Mutations in a minibinder against YjdM

Target, protein YjdM from Gammaproteobacteria: MHGFTLLDARTIVSLPSCPKCNSEYTYEDGSLLICPECAHEWSADAAGADASDDVKVIKDSTGNMLQDGDTVTVIKDLKVKGSSLVVKVGTKVKNIRLVDGDHDIDCKIDGIGAMKLKSEFVRKV

Starting binder, 69 residues: QGIYYMTISEVKEYVKKAGNKQLENVLKYEDEISDAYIEDNILYFKFIGGYVFEYDIENKELYYPPLDP

The predicted pose of the binder on its target:
């Protein structure tokens, strides 16, 4: 029943209002949200973020680009401050997630726990 | 209100009953733990350096404080 994939299937009812002019007539075009009233465009993939040429690229310690799902190796001993608890250099960390913030890598290590790492202290495998 | 402070012996018994490897790993550093307490279904481990590990009792996941060189 592809005839029901109407032009209005993605109408303003379920989409956020335009952050620039507060129009309710926003629509989705590919990965972008578009306001027909003021022609403002922003990314649907980064909900609540404006579309911009300021794309954040996260690189490992050697300049290789990182992606969600990558495996990395820690290149320095990483500590909990004020503790002897250490994640040793050479530790493999699988299935990373890239996040905003100072520590830009979310990860989980089986049997150890969930932690955040800085991309500058890892190397893509 | 609703904060339950635990002695190290109580923490060890809890960890033994839970059988959770993540918690067992934290207890390797028991001499560095200054306080342990439960609030809102989170078990907190406060270390002498002031950093806190958080164990989500419901989801059984240990969250580390920031790690740096």
């Amino acid at each position: 029943m592809h005839g029901f994939t109407l032009l209005d299937a993605r109408t303003i009812v379920s989409l956020p209002s335009c952050p620039k002019c507060n129009s309710e007539y926003t629509y989705e075009d590919g990965s972008l949200l578009i306001c027909p009233e003021c022609a403002h465009e922003w990314s649907a993939d980064a909900a609540g973020a404006d579309a911009s040429d300021d794309v954040k690229v996260i690189k490992d310690s050697t300049g290789n680009m990182l992606q969600d799902g990558d495996t990395v190796t820690v290149i320095k001993d990483l500590k909990v401050k004020g503790s002897s608890l250490v994640v040793k250099v050479g530790t493999k960390v699988k299935n990373i997630r890239l996040v905003d913030g100072d520590h830009d890598i979310d990860c989980k290590i089986d049997g150890i726990g969930a932690m955040k790492l800085k991309s500058e202290f890892v190397r893509k495998v | 209100q609703g904060i339950y402070y635990m002695t190290i012996s109580e923490v060890k018994e809890y960890v033994k009953k839970a059988g959770n490897k993540q918690l067992e790993n934290v207890l390797k550093y028991e001499d560095e733990i200054s306080d342990a307490y439960i609030e809102d279904n989170i078990l907190y481990f406060k270390f002498i350096g002031g950093y806190v590990f958080e164990y989500d009792i419901e989801n059984k996941e240990l969250y580390y404080p920031p790690l740096d060189p």

The site on the target comprises a loop running from K76 to V86, a strand around A114, and the nearby H103 and F121. In the starting design, the binder's fourth strand pairs with the target strand, its second helix and central strands meet the loop, and its C-terminal tail lies along target L78, K79 and V80. All structures and effects on binding described here are computed, not measured.

Design 1. K21H and Q22Y alter the binder's second helix, where K21 grazes target G111 and Q22 rests against G111, I112 and G113. The variant's predicted affinity for the target decreases. H21 settles against G111, while Y22 keeps G111 and I112 but loses G113. A rigid ring may follow this glycine-rich stretch less well than glutamine, though the two mutations cannot be separated.

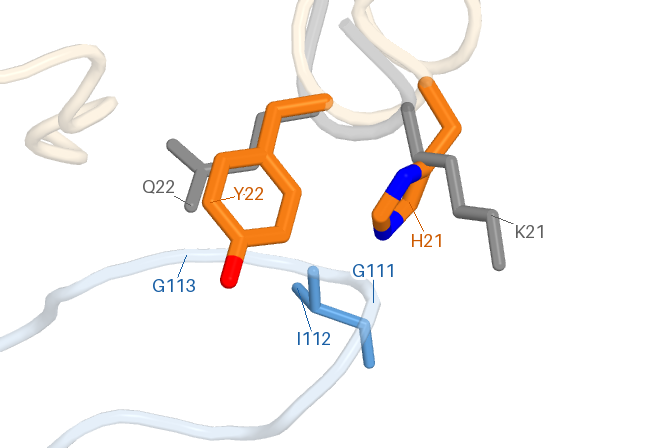
K21H and Q22Y beside target G111, I112 and G113, with old side chains gray, new ones orange and target residues blue. These views use one predicted model apiece and draw its polar contacts as dashes; some don't hold up in repeat predictions, and the text doesn't count them.

Design 2. F53Y adds a hydroxyl to a third-strand ring that lies against target V80 and L85. It makes for a far worse predicted binder. No reliable bound arrangement emerges, possibly because a polar group is costly to bury between these aliphatic side chains.

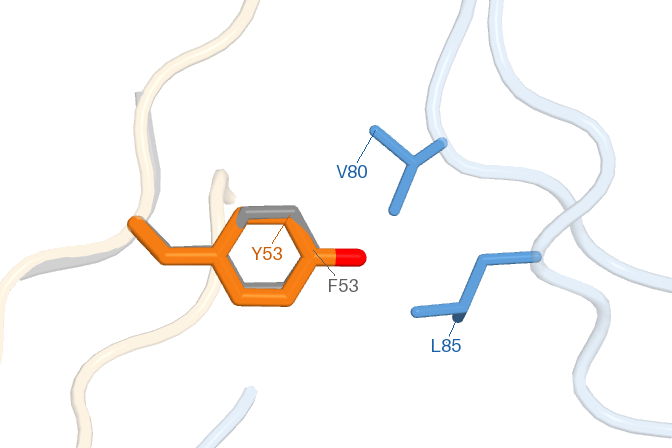
F53Y, overlaid on the earlier design's pose, with target V80 and L85.

Design 3. The binder's tail is changed by L67M and P69I. L67 contacts target L78, V80 and M115, and P69 contacts K76, L78 and F121. What follows for predicted binding is severe impairment. The binder can no longer be placed with confidence. Either a longer side chain at 67 or the loss of proline's rigidity at 69 could unsettle the tail.

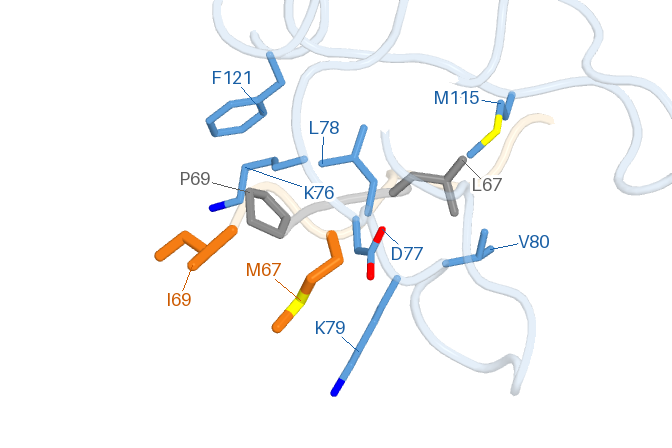
L67M and P69I with target K76 to V80, M115 and F121.

Design 4. Y64L replaces a fourth-strand tyrosine that touches target L85, I112 and M115 and hydrogen-bonds to the I112 backbone. Predicted binding moves upward, and this becomes the best design so far. Leucine gives up that bond but keeps the nonpolar contacts and the backbone pairing with target A114. In the tail, binder P66 reaches target H103, and L67 gains contact with V87 and a backbone hydrogen bond with K116. The smaller side chain may let strand and tail seat more closely.

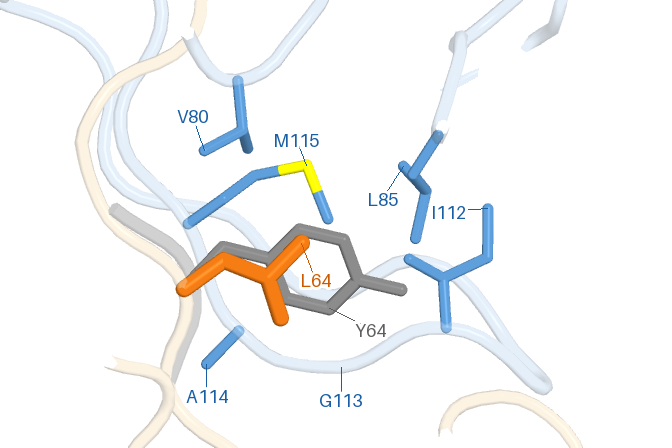
Y64L with target V80, L85 and I112 to M115.

Design 5. N25L and P69F are added to the Y64L design. Binder N25 only brushes target L85, G111 and I112, whereas P69 sits against K76, L78 and F121. The variant's computed affinity decreases sharply, and its position on the target is uncertain. As in design 3, a larger residue replaces P69, which suggests a poor fit there, but neither design tests this alone.

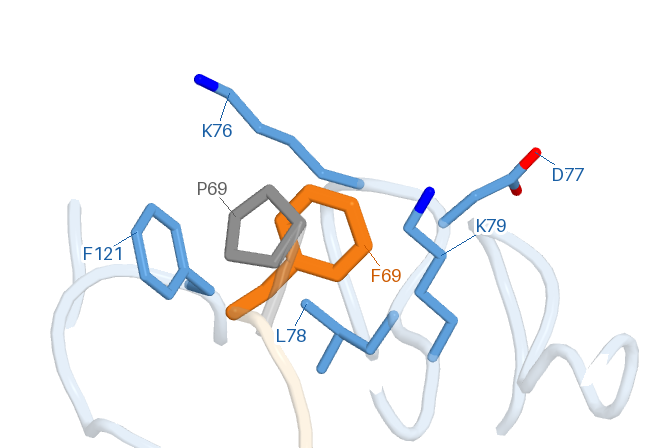
P69F, overlaid on the earlier design's pose, with target K76 to K79 and F121.

Design 6. F47W and L67R are made in the Y64L design. Binder F47 has no consistent target contact, while L67 lies among target L78, K79, V80, V87, M115 and L117. The pair is expected to make a much worse binder. No dependable complex is modelled. A long, charged side chain probably suits this largely nonpolar pocket poorly, although the tryptophan may contribute.

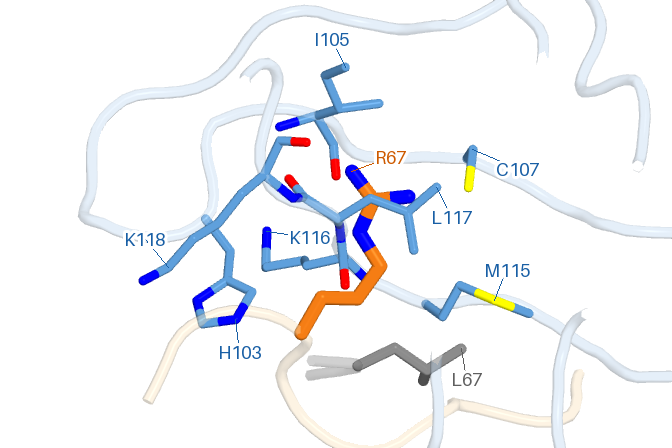
L67R, overlaid on the earlier design's pose, with target H103, I105, C107 and M115 to K118.

Design 7. The fourth strand is changed by Y63K, at a ring that covers target A114. What follows for modelled binding is impairment. Lysine scarcely reaches A114, and neighbouring contacts shift, with binder L64 gaining target G113 but leaving L85. A broad ring seems to cover the small alanine better than a flexible chain does.

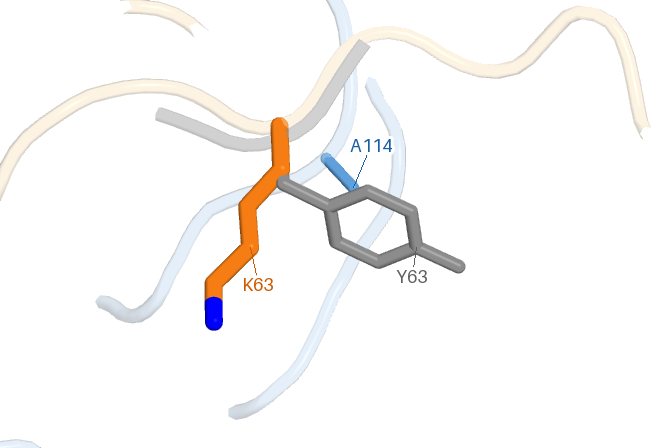
Y63K with target A114.

Design 8. L67D alone replaces the tail leucine enclosed by target L78, V80, V87, M115 and L117. The direction of predicted binding is steeply downward, and no well-defined complex remains. Aspartate is close to leucine in shape, so burying its charge is the likely cost.

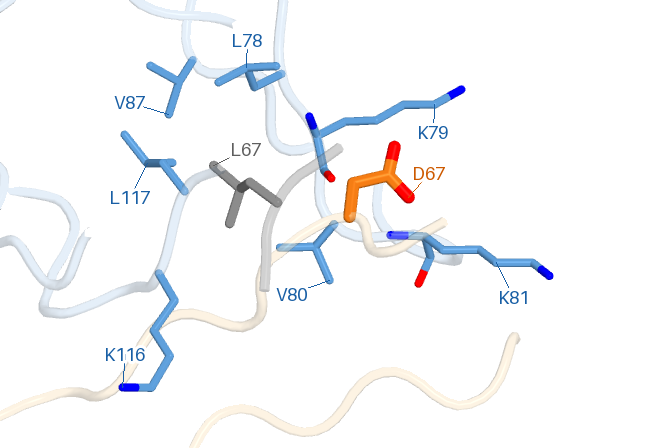
L67D, overlaid on the earlier design's pose, with target L78 to K81, V87, K116 and L117.

Design 9. G49L changes a binder loop glycine with no lasting target contact, and L67T shortens the same pocket leucine. The variant's predicted affinity increases, and both mutations join Y64L in the best design so far. L49 now meets target G82, and binder F47 and F53 reach S83. T67 retains contact with target L78 and L117, and its backbone still bonds to H103 and K116. The gain may come from the added loop contacts, a compact uncharged residue at 67, or both.

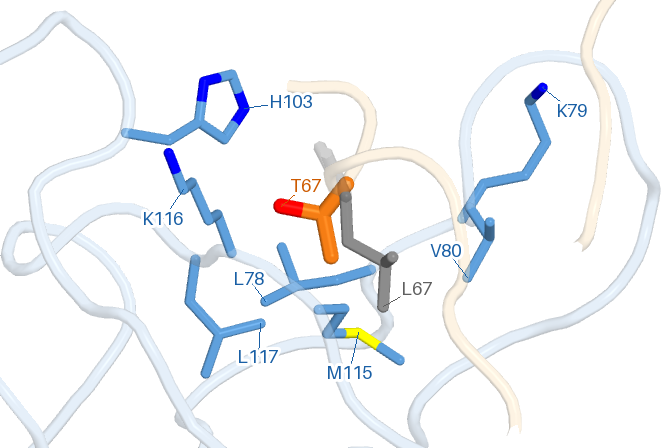
L67T with target L78 to V80, H103 and M115 to L117.

Design 10. T67M lengthens the threonine that touches target L78 and L117. It makes for a far worse predicted binder. Methionine additionally reaches target V80, V87 and M115, but the backbone bond with K116 disappears, and binder L64 leaves target L85. Filling the pocket with a longer chain apparently displaces the tail's backbone.

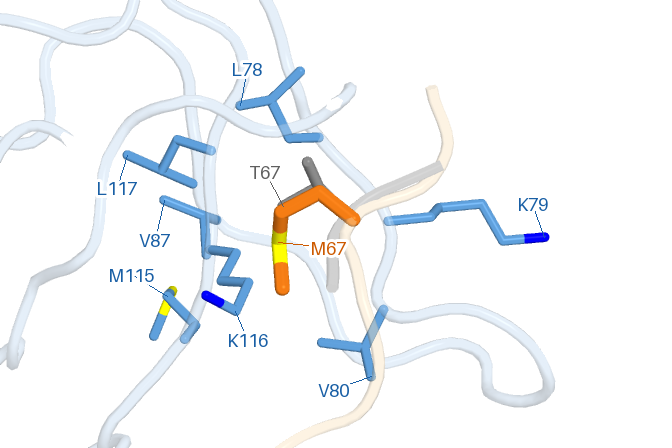
T67M with target L78 to V80, V87 and M115 to L117.

Design 11. The third strand is changed by Y51A, removing a ring that leans on target K81 and G82. What follows for computed binding is enhancement, and the mutation is carried forward. A51 still touches G82 and now forms a backbone hydrogen bond with it, while binder F53 gains target L85. The small side chain probably lets the two main chains approach.

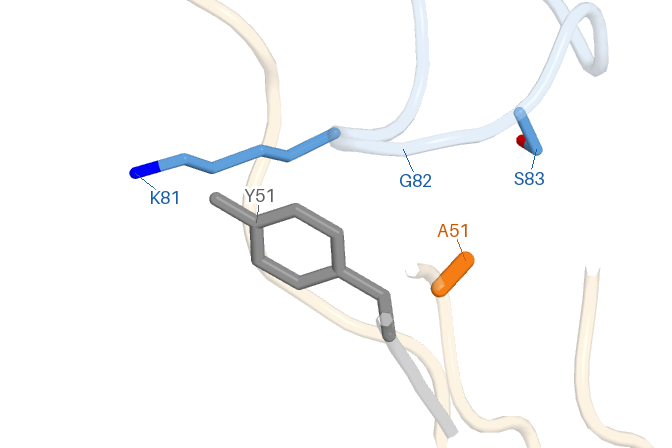
Y51A with target K81, G82 and S83.

Design 12. T67Y puts a ring where threonine touches target L78 and bonds through its backbone to H103 and K116. Predicted binding moves sharply downward. Tyrosine spreads across target L78, H103, M115, L117 and F121 and hydrogen-bonds to the K118 backbone, but the earlier backbone bonds are lost. As with methionine, extra side-chain contact seems not to repay the disturbed pairing.

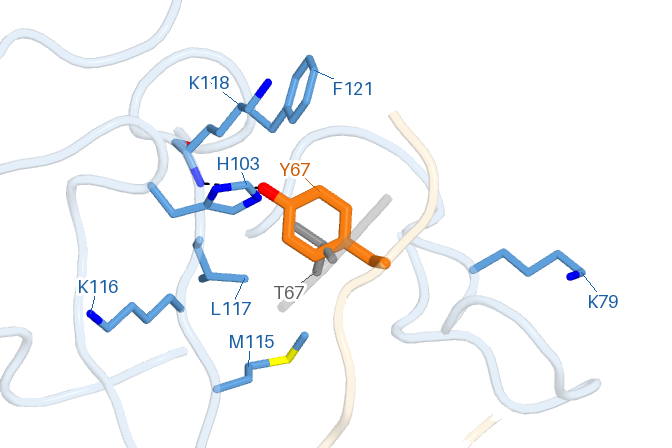
T67Y with target K79, H103, M115 to K118 and F121.

Design 13. L62Y enlarges a fourth-strand residue that meets the target only through backbone pairing with A114. The variant's modelled affinity decreases. The pairing persists, but the second helix rearranges its contacts. Binder Q22 loses its packing with target G111 and I112, and Y29 with S84, while Q22 and N25 gain hydrogen bonds. Binder E61 also forms a salt bridge with target K108. These mixed changes do not clearly explain the decline.

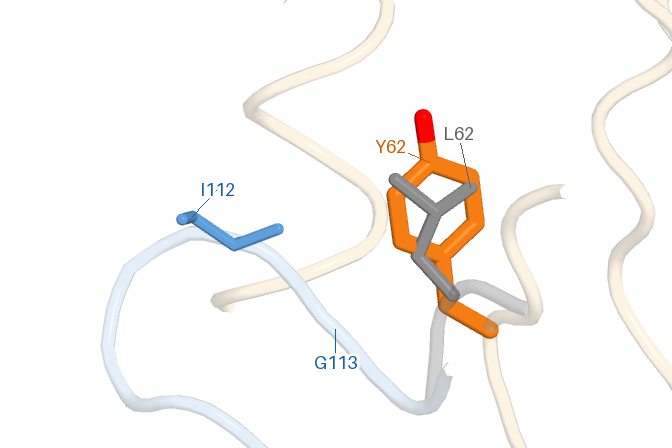
L62Y with target I112 and G113.

Design 14. Y29F removes the hydroxyl from a second-helix ring lying against target S84 and L85. It makes for an essentially unchanged binder in the prediction and is not kept. Phenylalanine makes the same contacts, suggesting that the hydroxyl adds little.

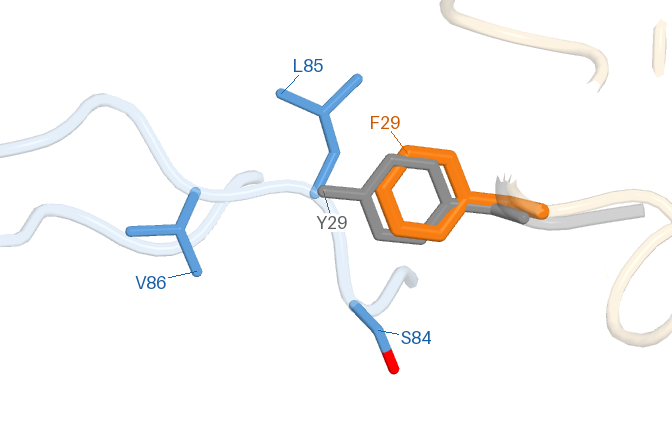
Y29F with target S84, L85 and V86.

Design 15. The fourth strand is changed by E61L, at a glutamate that touches target K108. Little net effect on binding is predicted, and E61 stays. Leucine contacts K108, G113 and A114, so added packing may offset the lost charge attraction.

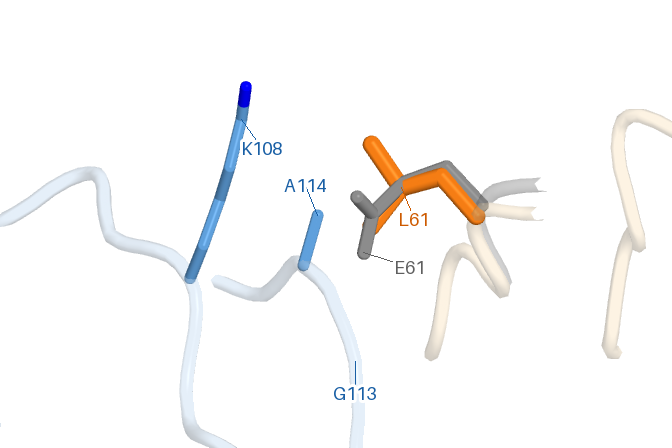
E61L with target K108, G113 and A114.

Design 16. K21T shortens the helix lysine that grazes target G111. Predicted binding stays about level, and K21 is retained. Threonine makes the same glancing contact, consistent with a position on the rim of the interface.

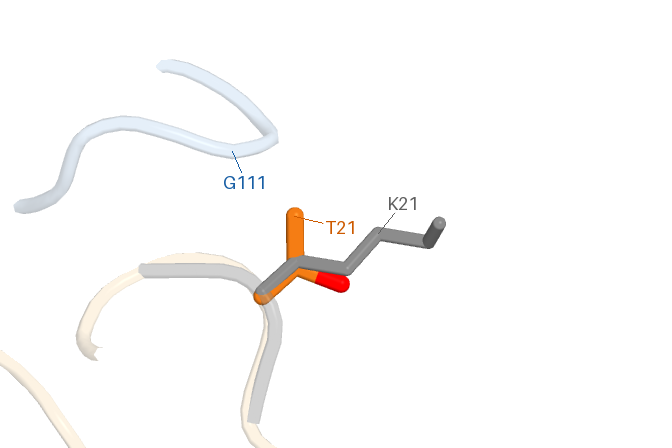
K21T with target G111.

The best design overall is design 11, which carries G49L, Y51A, Y64L and L67T. It is predicted to bind far better than the starting design, with a confidently modelled interface.

Final sequence: QGIYYMTISEVKEYVKKAGNKQLENVLKYEDEISDAYIEDNILYFKFILGAVFEYDIENKELYLPPTDP

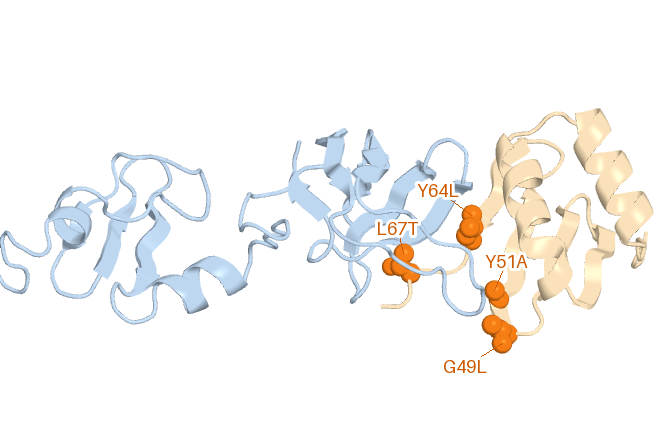
The final complex, with the target pale blue, the binder pale orange and side chains that differ from the start as orange spheres.

The predictions favor a binder whose main chain can pair closely with the target's. Binder positions 62 and 64 bond to target A114, 51 to G82, 66 to K81, 67 to K116 and 68 to K79. Modest side chains appear to support this arrangement: alanine at 51, leucine at 64 and threonine at 67, the last introduced together with leucine at 49. Phenylalanine is favored at 53, against target V80 and L85, and tyrosine at 63, over A114. Leucine at 62 is worth keeping, as are Q22 and P69, although these two are changed only in paired mutations. Positions 21, 29 and 61 tolerate the single mutations tried. The changes most clearly to avoid are a hydroxyl on the ring at 53 and a charged, long or aromatic side chain at 67, even where it adds contacts.